# Nanobody against a heme-binding protein: substitutions at a mixed-charge strand and helix

This site asks a small binder to satisfy several chemistries at once. The target is a heme-binding protein from Alcaligenaceae, and the sequence shown may be one domain of it. Its strand Ile101 to Ile105 offers backbone hydrogen-bonding groups. Beside it, a helix presents greasy Leu131 and Ile135 among charged Glu128, Glu132 and Arg136. Acidic Asp106 and Asp107 sit in a loop close to basic Arg104, so a charge that suits one neighbor may repel another.

Target sequence: MKHNLFHIASLHQAIETVINEVKNDGLPPITVAIVDKEGNLVYFYKMDATPSRTINISISKAYTSVKMLSSTKDFNTRLHNERVTIIDFQDLKLTSIAGGIPIRIDDALVGGIGISGRKPDDDHKVAERILEEMIRCAANN

The binder is a nanobody, a single antibody domain whose loops CDR1, CDR2 and CDR3 do most of the contacting. Both chains are numbered sequentially from their first residue.

Starting binder sequence: QVQLQESGGGLVQPGGSLRLSCAASGSDLSGAVRGWYRQPPGKQREWVATINAGGSTKYADSVKGRFAISRDNAKNTVYLQMNDLKPEDTAVYYCNALLGGRISWGQGTQVTVSS

Co-folded model of the target and the binder:
């Protein structure tokens, strides 16, 4: 009941709301990827002017957040603290660029969000804003 | 392990006022987005109000001008002041918190607006 964040009509409405905000904030356009708890793509949106390289980057950020159970920002910190590289994880789909966050409802993993097109910390902020709007729109569904 | 507990619900006459509280334990939520939602009898849960970490607020059209969300970070608590209450405001009210990709929900408190 309280956790169908992936009902497509509500999800699309949430993304459109945030995209309208992004169009008007004076920063670069973005690409959005959302994955389920297994890392499978469930939603994708690329703004017209966003470079093609953001496609795989956004998907990789969403995927990594689910597989590593952490934001890609925190994953980056982990790599530095443990003195390992991303290649050591033997998964070419991983990224340590900020802008990916896991989605948890009452500590249960539901999926992940990946944003690309801006500076990594700005991508991370957009991901958090998208999650906020997803929760609001799912409640109204 | 974040836990949220609503309080302050009850029976109130039309035109009356009520203040809901949502106390959090298990983590500091001063950086969280905090919200209020409600589930009217026989209906799906609907959004009421949100307050972000910086104190910026948003409201559903149905409650604008009548309800006010606020937060007290020292008490790890968010409030919903409800004024000019109407029968259609009758619902179970839930608070939530969003921090770091985690969404936590309270158990709900009943608000009944009736003669």
């Amino acid at each position: 009941m309280k956790h169908n964040l992936f009902h497509i009509a509500s999800l699309h409405q949430a993304i459109e709301t945030v995209i309208n905000e992004v169009k008007n904030d004076g920063l670069p356009p973005i690409t959005v990827a959302i994955v389920d708890k297994e890392g499978n793509l469930v939603y994708f949106y690329k703004m017209d002017a966003t470079p093609s390289r953001t496609i795989n980057i956004s998907i990789s950020k969403a995927y990594t957040s689910v597989k590593m159970l952490s934001s890609t920002k925190d994953f980056n910190t982990r790599l530095h603290n443990e003195r390992v590289t991303i290649i050591d994880f033997q998964d070419l789909k991983l990224t340590s660029i900020a802008g990916g966050i896991p989605i948890r409802i009452d500590d249960a993993l539901v999926g992940g969000i990946g944003i690309s097109g801006r500076k990594p910390d700005d991508d991370h902020k957009v991901a958090e804003r998208i999650l906020e709007e997803m929760i609001r729109c799912a409640a109204n569904n | 392990q974040v836990q949220l507990q609503e309080s302050g619900g009850g029976l109130v006459q039309p035109g009356g006022s009520l203040r809901l509280s949502c106390a959090a334990s298990g983590s500091d939520l001063s950086g969280a987005v905090r919200g209020w939602y409600r589930q009217p009898p026989g209906k799906q849960r609907e959004w009421v109000a949100t307050i972000n970490a910086g104190g910026s607020t948003k409201y559903a059209d149905s409650v604008k001008g009548r309800f006010a969300i606020s937060r007290d970070n020292a008490k790890n608590t968010v409030y919903l002041q409800m004024n000019d209450l109407k029968p259609e405001d009758t619902a179970v009210y839930y608070c939530n918190a969003l921090l770091g990709g985690r969404i936590s929900w309270g158990q709900g408190t009943q608000v009944t607006v009736s003669s």

In the starting model, binder CDR3 lies along the target strand, while Val33 (CDR1) and Leu98 (CDR3) face the helix. Structures and outcomes here are all computed, not measured, and any of them may be mistaken.

The starting design is the first current lead. Each trial alters the current lead, and a substitution is kept only if the whole variant is predicted to be better.

## Trial 1: I103S

Binder Ile103 sits in CDR3. Its backbone hydrogen-bonds with the backbone of target Arg104 and Asp106, and its side chain rests against target Ile105, Leu131 and Ile135. The substitution puts a small, polar serine there.

Were the binder to take on I103S, the predicted result would be a loss of binding. The backbone bonds remain, but Ser103 touches only Ile135. The likely reason is lost hydrophobic contact. Ile103 stays in the current lead.

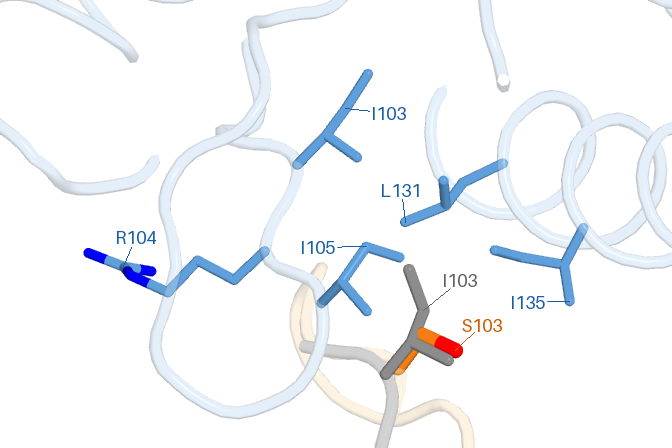
Close-up of I103S, with the old side chain in gray, the new one in orange and target residues including Ile105, Leu131 and Ile135 in blue. These views use one predicted model apiece and draw its polar contacts as dashes; the text follows the consensus of the predictions, so the two can differ.

## Trial 2: G100K and G101Y

Two neighboring CDR3 glycines change together. Gly100 has only marginal contact with target Pro102. Gly101 pairs with target Arg104 through backbone hydrogen bonds and has no side chain to offer. Lysine replaces the first and tyrosine the second.

With G100K and G101Y, the binder is predicted to hold the target more firmly. Tyr101 keeps the backbone pairing and now lies against target Ser71, Ile101, Pro102, His124 and Glu128, with a hydrogen bond to His124. Lys100 comes only loosely near Asp74. The broad aromatic contact probably helps, though the pair was not separated. Both substitutions join the current lead.

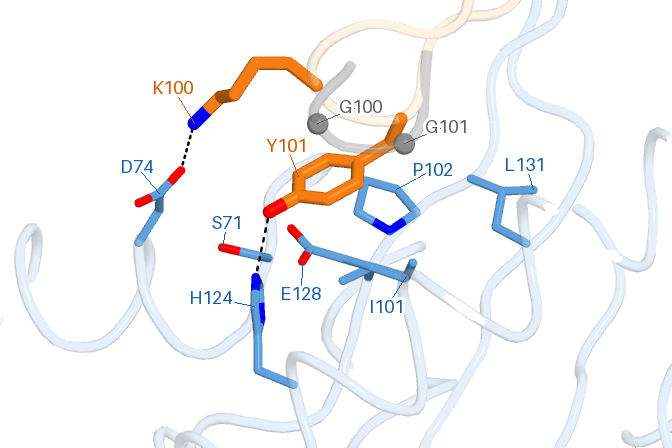
Close-up of G100K and G101Y beside target Ser71, Asp74, Pro102, His124 and Glu128.

## Trial 3: I103S

The substitution from the first trial returns, now in a lead carrying Lys100 and Tyr101. Here binder Ile103 keeps its backbone bonds to target Arg104 and Asp106, but its side chain touches only Ile135.

Binding with I103S is predicted to improve. Ser103 retains the backbone bonds and the Ile135 contact. Elsewhere, binder Gln39 gains a hydrogen bond to target Asn140, while Gln44 loses its contacts with Asn141. One plausible reading is that, with Tyr101 present, the isoleucine had less greasy contact to give up. Ser103 joins the current lead.

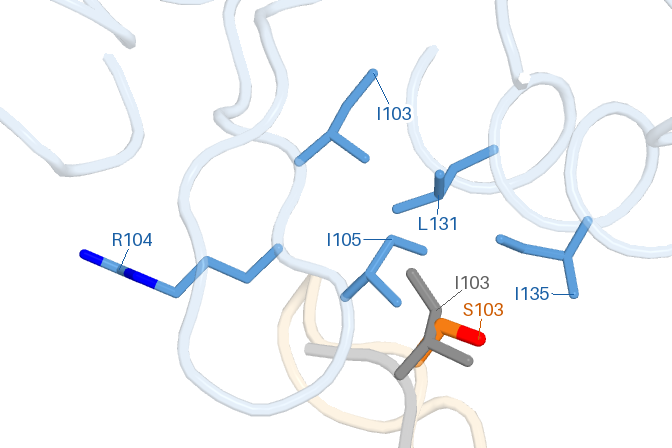
Close-up of I103S in the lead with Tyr101, showing target Arg104, Ile105, Leu131 and Ile135.

## Trial 4: V33N and N96I

Binder Val33, in CDR1, rests against target Glu132. Asn96, at the start of CDR3, has only slight contact with target Ile135. Asparagine replaces the valine, and isoleucine replaces the asparagine.

Entry note: the V33N and N96I variant of this binder is predicted to bind the target far less tightly than the current lead. The model gives neither new side chain a dependable position, so the contacts cannot explain the loss or divide the blame. Val33 and Asn96 stay.

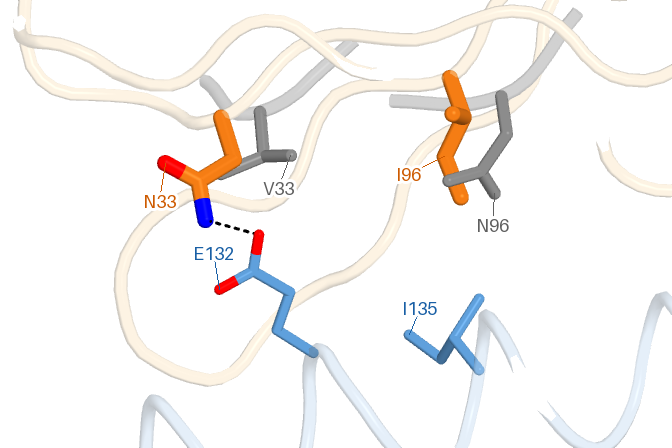
Close-up of V33N and N96I near target Glu132 and Ile135.

## Trial 5: Y101V and R102Q

Two adjacent CDR3 residues change. Tyr101 holds the contacts described in trial 2. Arg102 forms a salt bridge with target Asp107, hydrogen-bonds to the backbone of Asp106 and lies against Arg104 despite their like charges. The replacements are valine and glutamine.

It is binding to the target that is assessed for the Y101V and R102Q variant; the variant is predicted to bind far less strongly than the current lead. Val101 reaches only target Ile101 and Pro102. Gln102 still hydrogen-bonds to Asp107, but without a charge. Smaller size and lost charge may both matter; the pair leaves their shares unknown. The lead is unchanged.

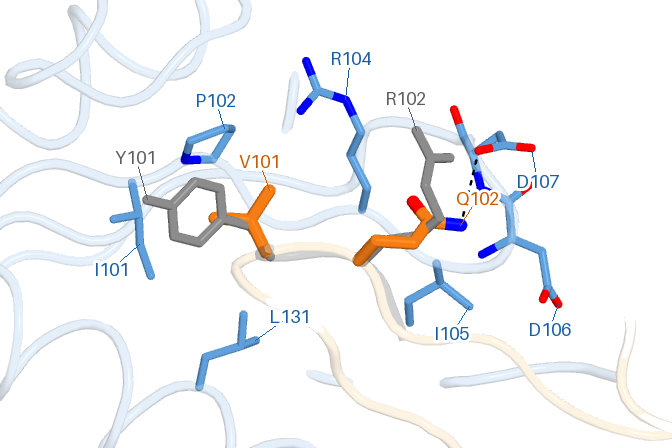
Close-up of Y101V and R102Q with target Ile101, Pro102, Arg104, Asp106 and Asp107.

## Trial 6: V33K and R102Y

Binder Val33 again starts against target Glu132, and Arg102 again bridges to Asp107. Lysine enters at position 33 and tyrosine at 102.

Were the binder to take on V33K and R102Y, the expected result would be a large loss of binding. Lys33 does form a salt bridge with Glu132. Tyr102, however, touches only target Arg104, and neighboring Tyr101 loses its contacts with His124 and Glu128. An uncharged tyrosine cannot replace arginine's salt bridge, which may outweigh the new one. The lead is unchanged.

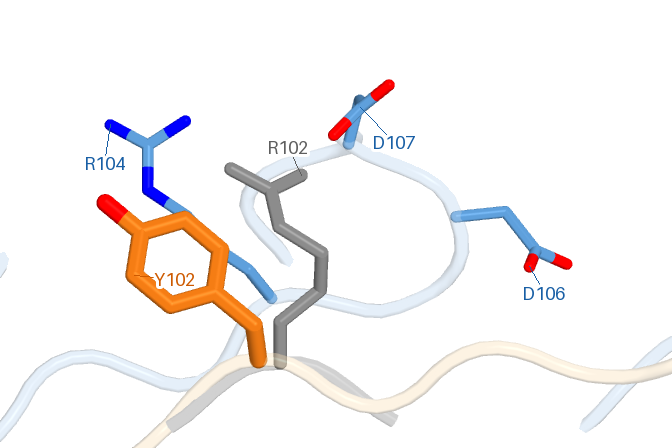
Close-up of R102Y from the V33K and R102Y variant, near target Arg104, Asp106 and Asp107.

## Trial 7: K58S and R102Y

Binder Lys58, in CDR2, sits near target Arg129, a like charge. Arg102 has its usual salt bridge to Asp107. Serine replaces the lysine, and tyrosine replaces the arginine.

With K58S and R102Y, the binder is predicted to hold the target much less firmly. Ser58 makes no lasting contact. Tyr102 again touches only Arg104, and Tyr101 again loses His124 and Glu128. The missing charge at 102 is a reasonable suspect, but this pair does not isolate it. Lys58 and Arg102 stay.

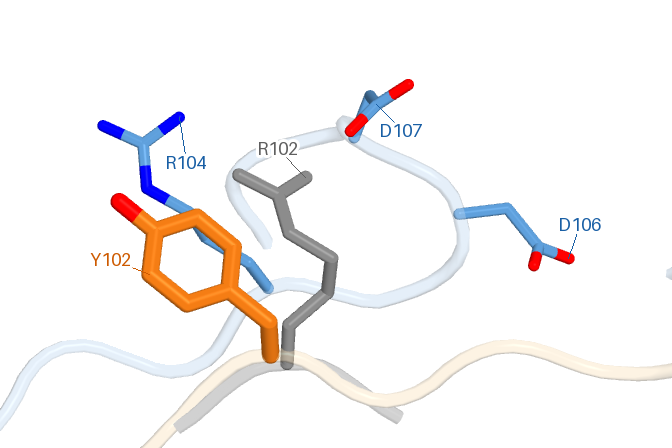
Close-up of R102Y from the K58S and R102Y variant, with target Arg104, Asp106 and Asp107.

## Trial 8: L98A, Y101R and S104F

All three positions are in binder CDR3. Leu98 rests against target Leu131 and Glu132, Tyr101 fills its place beside Pro102 and His124, and Ser104 only grazes Asp106. Alanine, arginine and phenylalanine replace them in turn.

Binding with L98A, Y101R and S104F is predicted to worsen greatly. None of the three new side chains settles into a reliable modelled position, so the contacts offer no explanation, and the three effects cannot be told apart. The lead is unchanged.

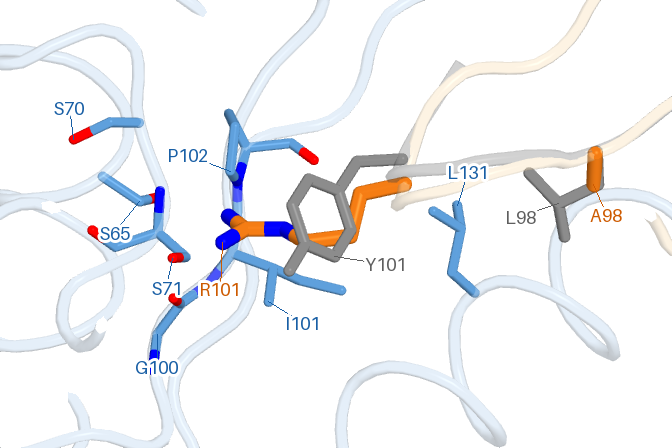
Close-up of Y101R and L98A, laid onto the earlier design's pose, near target Ser71, Ile101, Pro102 and Leu131.

## Trial 9: R102K, S103L and S104T

Three consecutive CDR3 residues change. Arg102 bridges to target Asp107, Ser103 holds the strand through its backbone and touches Ile135, and Ser104 lies at the fringe of Asp106. Lysine, leucine and threonine take their places.

Entry note: the R102K, S103L and S104T variant of this binder is predicted to bind the target far less tightly than the current lead. Leu103 adds contact with Ile105, yet Lys102 loses the salt bridge and the contacts with Asp106. Thr104 changes little. Keeping a positive charge at 102 evidently does not guarantee the same contacts. The lead is unchanged.

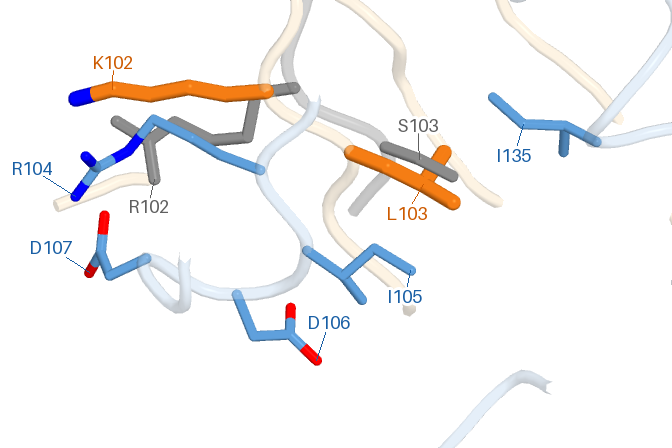
Close-up of S103L and R102K with target Arg104, Ile105, Asp106, Asp107 and Ile135.

## Trial 10: K58R, L98A and Y101I

Binder Lys58 lies near target Arg129, Leu98 covers Leu131 and Glu132, and Tyr101 spans Ser71 to Glu128. The replacements are arginine, alanine and isoleucine.

It is binding to the target that is assessed for the K58R, L98A and Y101I variant; the variant is predicted to bind far less strongly than the current lead. No new side chain has a trustworthy modelled position, so the cause stays open. All three original residues remain.

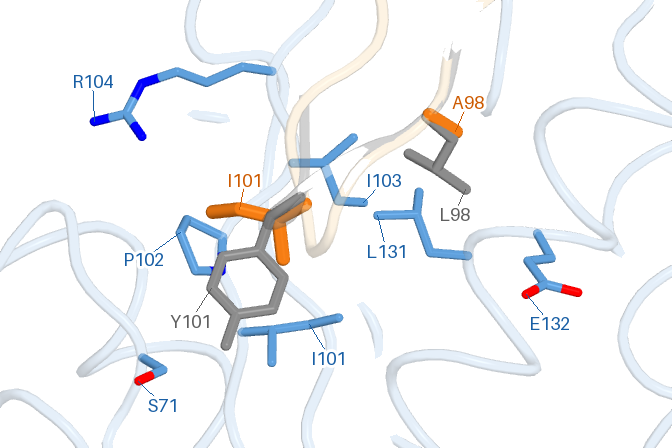
Close-up of Y101I and L98A, laid onto the earlier design's pose, with target Ser71, Pro102, Leu131 and Glu132.

## Trial 11: Y101F, S103G and S104F

Binder Tyr101 combines broad contact with a hydrogen bond to target His124. Ser103 touches Ile135, and Ser104 skirts Asp106. Phenylalanine, glycine and phenylalanine replace them.

Were the binder to take on Y101F, S103G and S104F, the predicted result would be a loss of binding. Phe101 still meets Ser71, Ile101 and Pro102 but not His124 or Glu128. Gly103 keeps only its backbone bonds, and Phe104 gains little. Losing tyrosine's polar hydroxyl may contribute, though three changes are mixed here. The lead is unchanged.

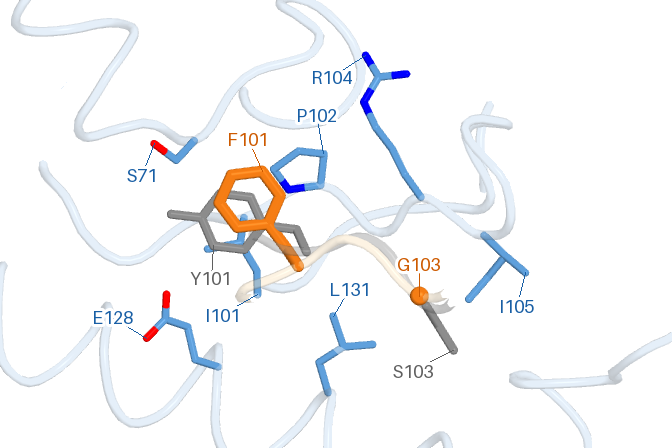
Close-up of Y101F and S103G near target Ser71, Pro102, Arg104 and Glu128.

## Trial 12: S56I, Y101G and S103I

Binder Ser56, in CDR2, has no lasting target contact. Tyr101 and Ser103 keep their CDR3 roles. Isoleucine enters at 56 and 103, and glycine at 101.

With S56I, Y101G and S103I, the binder is predicted to hold the target much less firmly. Ile56 still touches nothing steadily. Ile103 gains Ile105, but Gly101 retains only backbone bonds to Arg104. The added greasy contact probably does not repay the missing tyrosine side chain. The lead is unchanged.

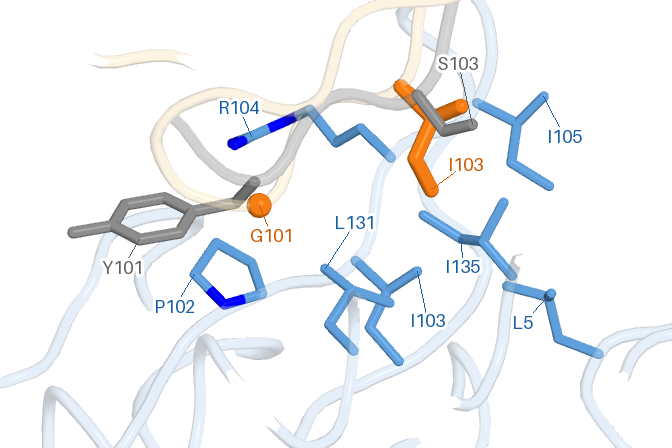
Close-up of Y101G and S103I with target Pro102, Arg104, Ile105, Leu131 and Ile135.

## Trial 13: Y101S and S103I

Binder Tyr101 and Ser103 change again, to serine and isoleucine. The first begins with its aromatic contacts and His124 bond, the second with backbone bonds and a touch on target Ile135.

Binding with Y101S and S103I is predicted to worsen. Ile103 now reaches Ile105, Leu131 and Ile135. Ser101 touches Ile101 and hydrogen-bonds to the backbone of Pro102, but is too small to cover what tyrosine did. That lost coverage is the likelier reason. The lead is unchanged.

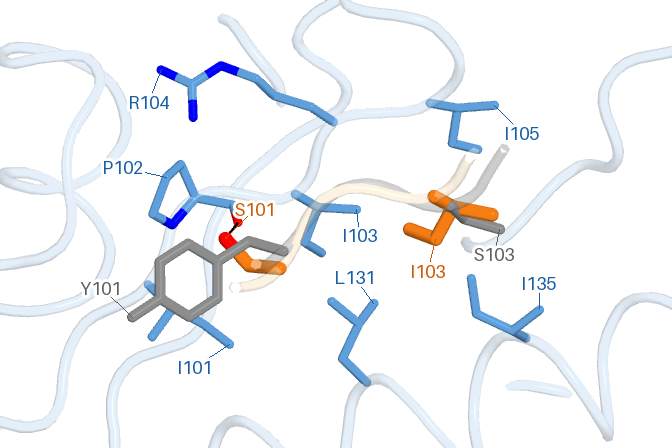
Close-up of Y101S and S103I with target Ile101, Pro102, Ile105, Leu131 and Ile135.

## Trial 14: Y101G and S103V

The same two binder positions, with the same starting contacts, receive glycine and valine.

Entry note: the Y101G and S103V variant of this binder is predicted to bind the target less tightly than the current lead. Val103 adds target Ile105, and Lys58 finds a salt bridge with Glu21. Gly101 keeps only its backbone pairing, and Arg102 loses its Asp106 contacts. The absent aromatic side chain is again a plausible cause. The lead is unchanged.

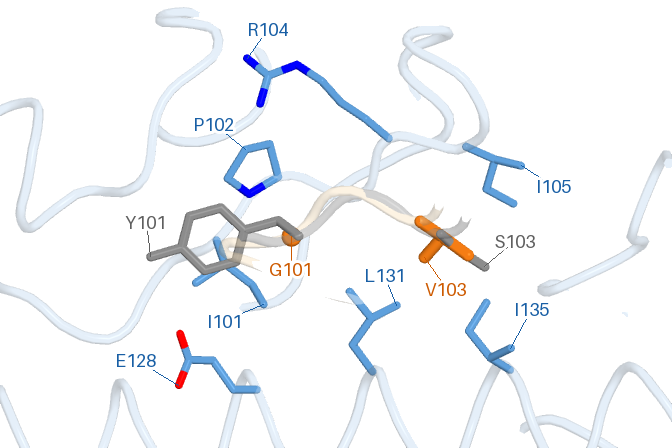
Close-up of Y101G and S103V near target Pro102, Arg104, Ile105, Glu128 and Ile135.

## Trial 15: N96V and R102Q

Binder Asn96 lies at the margin of target Ile135, while Arg102 pairs with Asp107. Valine and glutamine replace them.

It is binding to the target that is assessed for the N96V and R102Q variant; the variant is predicted to bind far less strongly than the current lead. Val96 has no steady contact. Gln102 hydrogen-bonds to Asp107 and its backbone, but neutral glutamine cannot form the salt bridge. That may be the cost, although N96V could share it. The lead is unchanged.

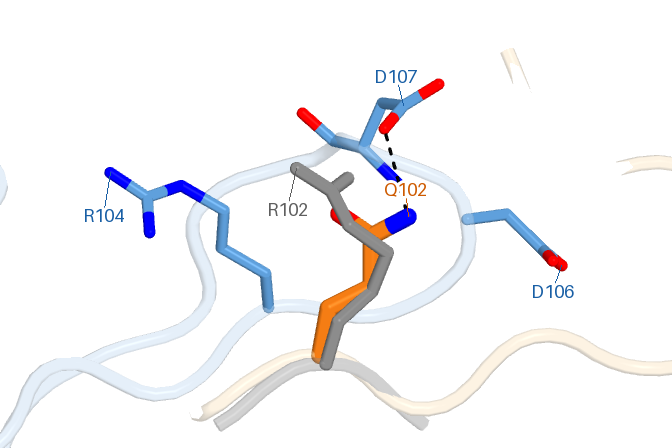
Close-up of R102Q from the N96V and R102Q variant, with target Arg104, Asp106 and Asp107.

## Trial 16: G31S, V33I and K58E

Binder Gly31, in CDR1, has no lasting target contact. Val33 rests against Glu132, and Lys58 sits near like-charged Arg129. Serine, isoleucine and glutamate replace them.

Were the binder to take on G31S, V33I and K58E, the predicted result would be an improvement in binding. Ser31 still touches nothing steadily, and Ile33 keeps the Glu132 contact. Glu58 forms a salt bridge with target Arg136. Opposite charge suits this basic patch, a likely but unisolated reason. All three substitutions join the current lead.

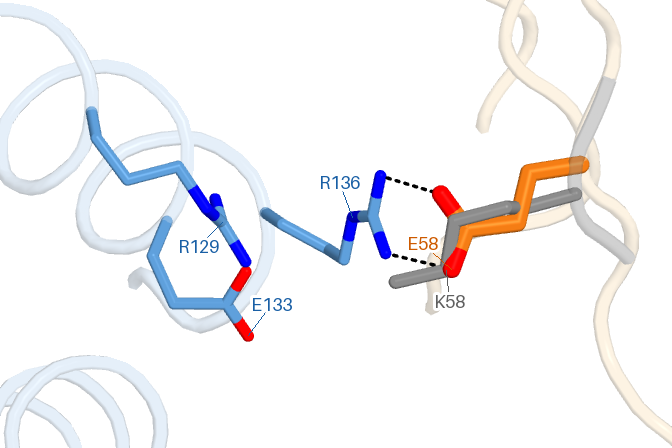
Close-up of K58E from the G31S, V33I and K58E variant, near target Arg129, Glu133 and Arg136.

## Trial 17: Y101D and S103G

In the current lead, binder Tyr101 still spans target Ser71 to Glu128, and Ser103 still touches Ile135. Aspartate and glycine replace them.

With Y101D and S103G, the binder is predicted to hold the target much less firmly. Asp101 gains a salt bridge with Arg104 but touches only Ile101 and Pro102 besides. Lys100 loses its salt bridge with Asp74, and Arg102 its contacts with Asp106. One new charge pair probably cannot offset these losses. The lead is unchanged.

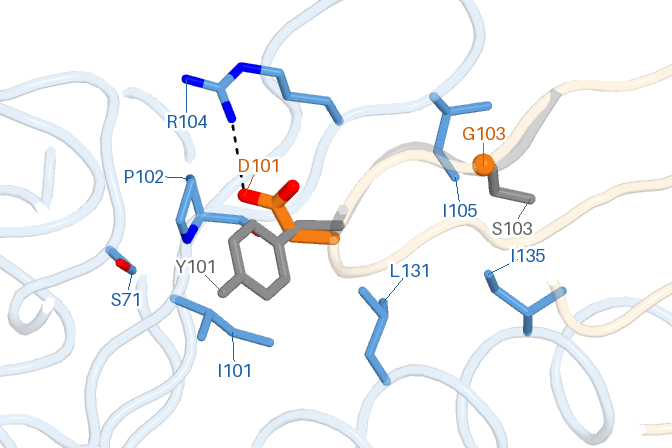
Close-up of Y101D and S103G with target Ser71, Ile101, Pro102, Arg104 and Ile135.

## Trial 18: L98A and Y101F

Binder Leu98 covers target Leu131 and Glu132, and Tyr101 keeps its aromatic contacts and His124 bond. Alanine and phenylalanine replace them.

Binding with L98A and Y101F is predicted to worsen greatly. Neither new side chain has a dependable modelled position, so the contacts leave the result unexplained. The lead is unchanged.

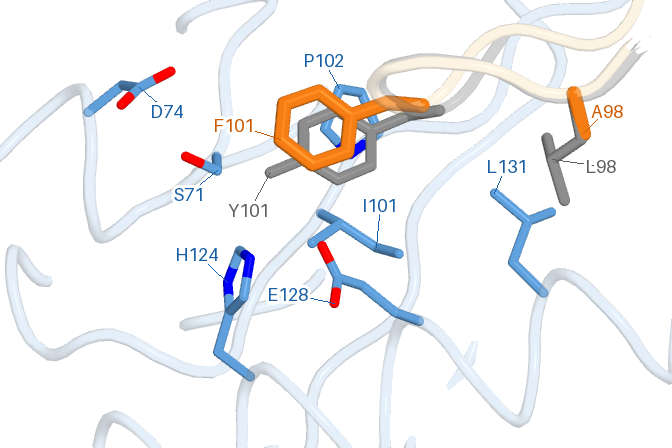
Close-up of Y101F and L98A, laid onto the earlier design's pose, with target Ser71, Pro102, His124, Glu128 and Leu131.

## The overall best design

The best design is the lead set in trial 16. It carries G31S, V33I, K58E, G100K, G101Y and I103S, and is predicted to bind far better than the starting design.

Final binder sequence: QVQLQESGGGLVQPGGSLRLSCAASGSDLSSAIRGWYRQPPGKQREWVATINAGGSTEYADSVKGRFAISRDNAKNTVYLQMNDLKPEDTAVYYCNALLKYRSSWGQGTQVTVSS

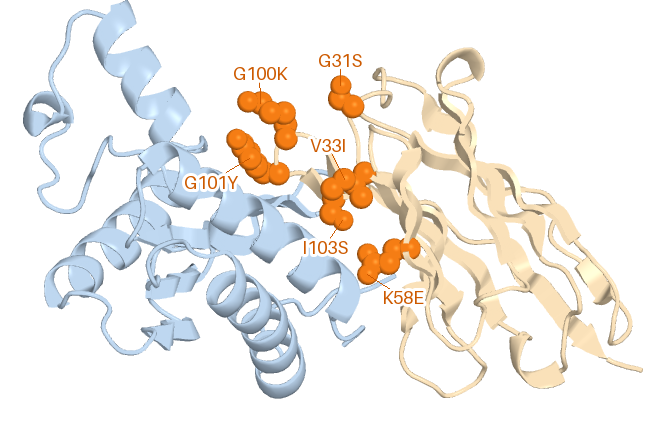
The whole final complex, with the target in pale blue, the binder in pale orange and the side chains that differ from the start as orange spheres.

## What this target wants from a binder

The predictions favor a CDR3 that pairs with the target strand through its backbone and places a tyrosine at 101. That side chain covers Ser71, Ile101 and Pro102 and reaches His124 and Glu128. Every replacement tried there, whether small, greasy, charged or phenylalanine, accompanies a predicted loss, though always alongside another change.

Position 102 favors arginine, which pairs with Asp107 and reaches Asp106. Glutamine, tyrosine and lysine all appear in much weaker variants, never alone. Lysine at 100 can pair with Asp74, but its own worth is untested.

Position 103 depends on context. Isoleucine is favored over serine beside Gly101, and serine over isoleucine once Lys100 and Tyr101 are present. Larger greasy residues there never rescue a variant that also alters 101 or 102.

Toward the helix, the predictions favor keeping Leu98 against Leu131 and Glu132, since alanine appears only in much weaker combinations. A greasy valine or isoleucine suits position 33, while asparagine and lysine appear only in losing pairs. At 58, glutamate facing Arg136 looks better suited than a positive charge near Arg129, with the doubt that it arrived with two other changes.

What to avoid, on this evidence, is trading Tyr101 or Arg102 for a single new contact elsewhere.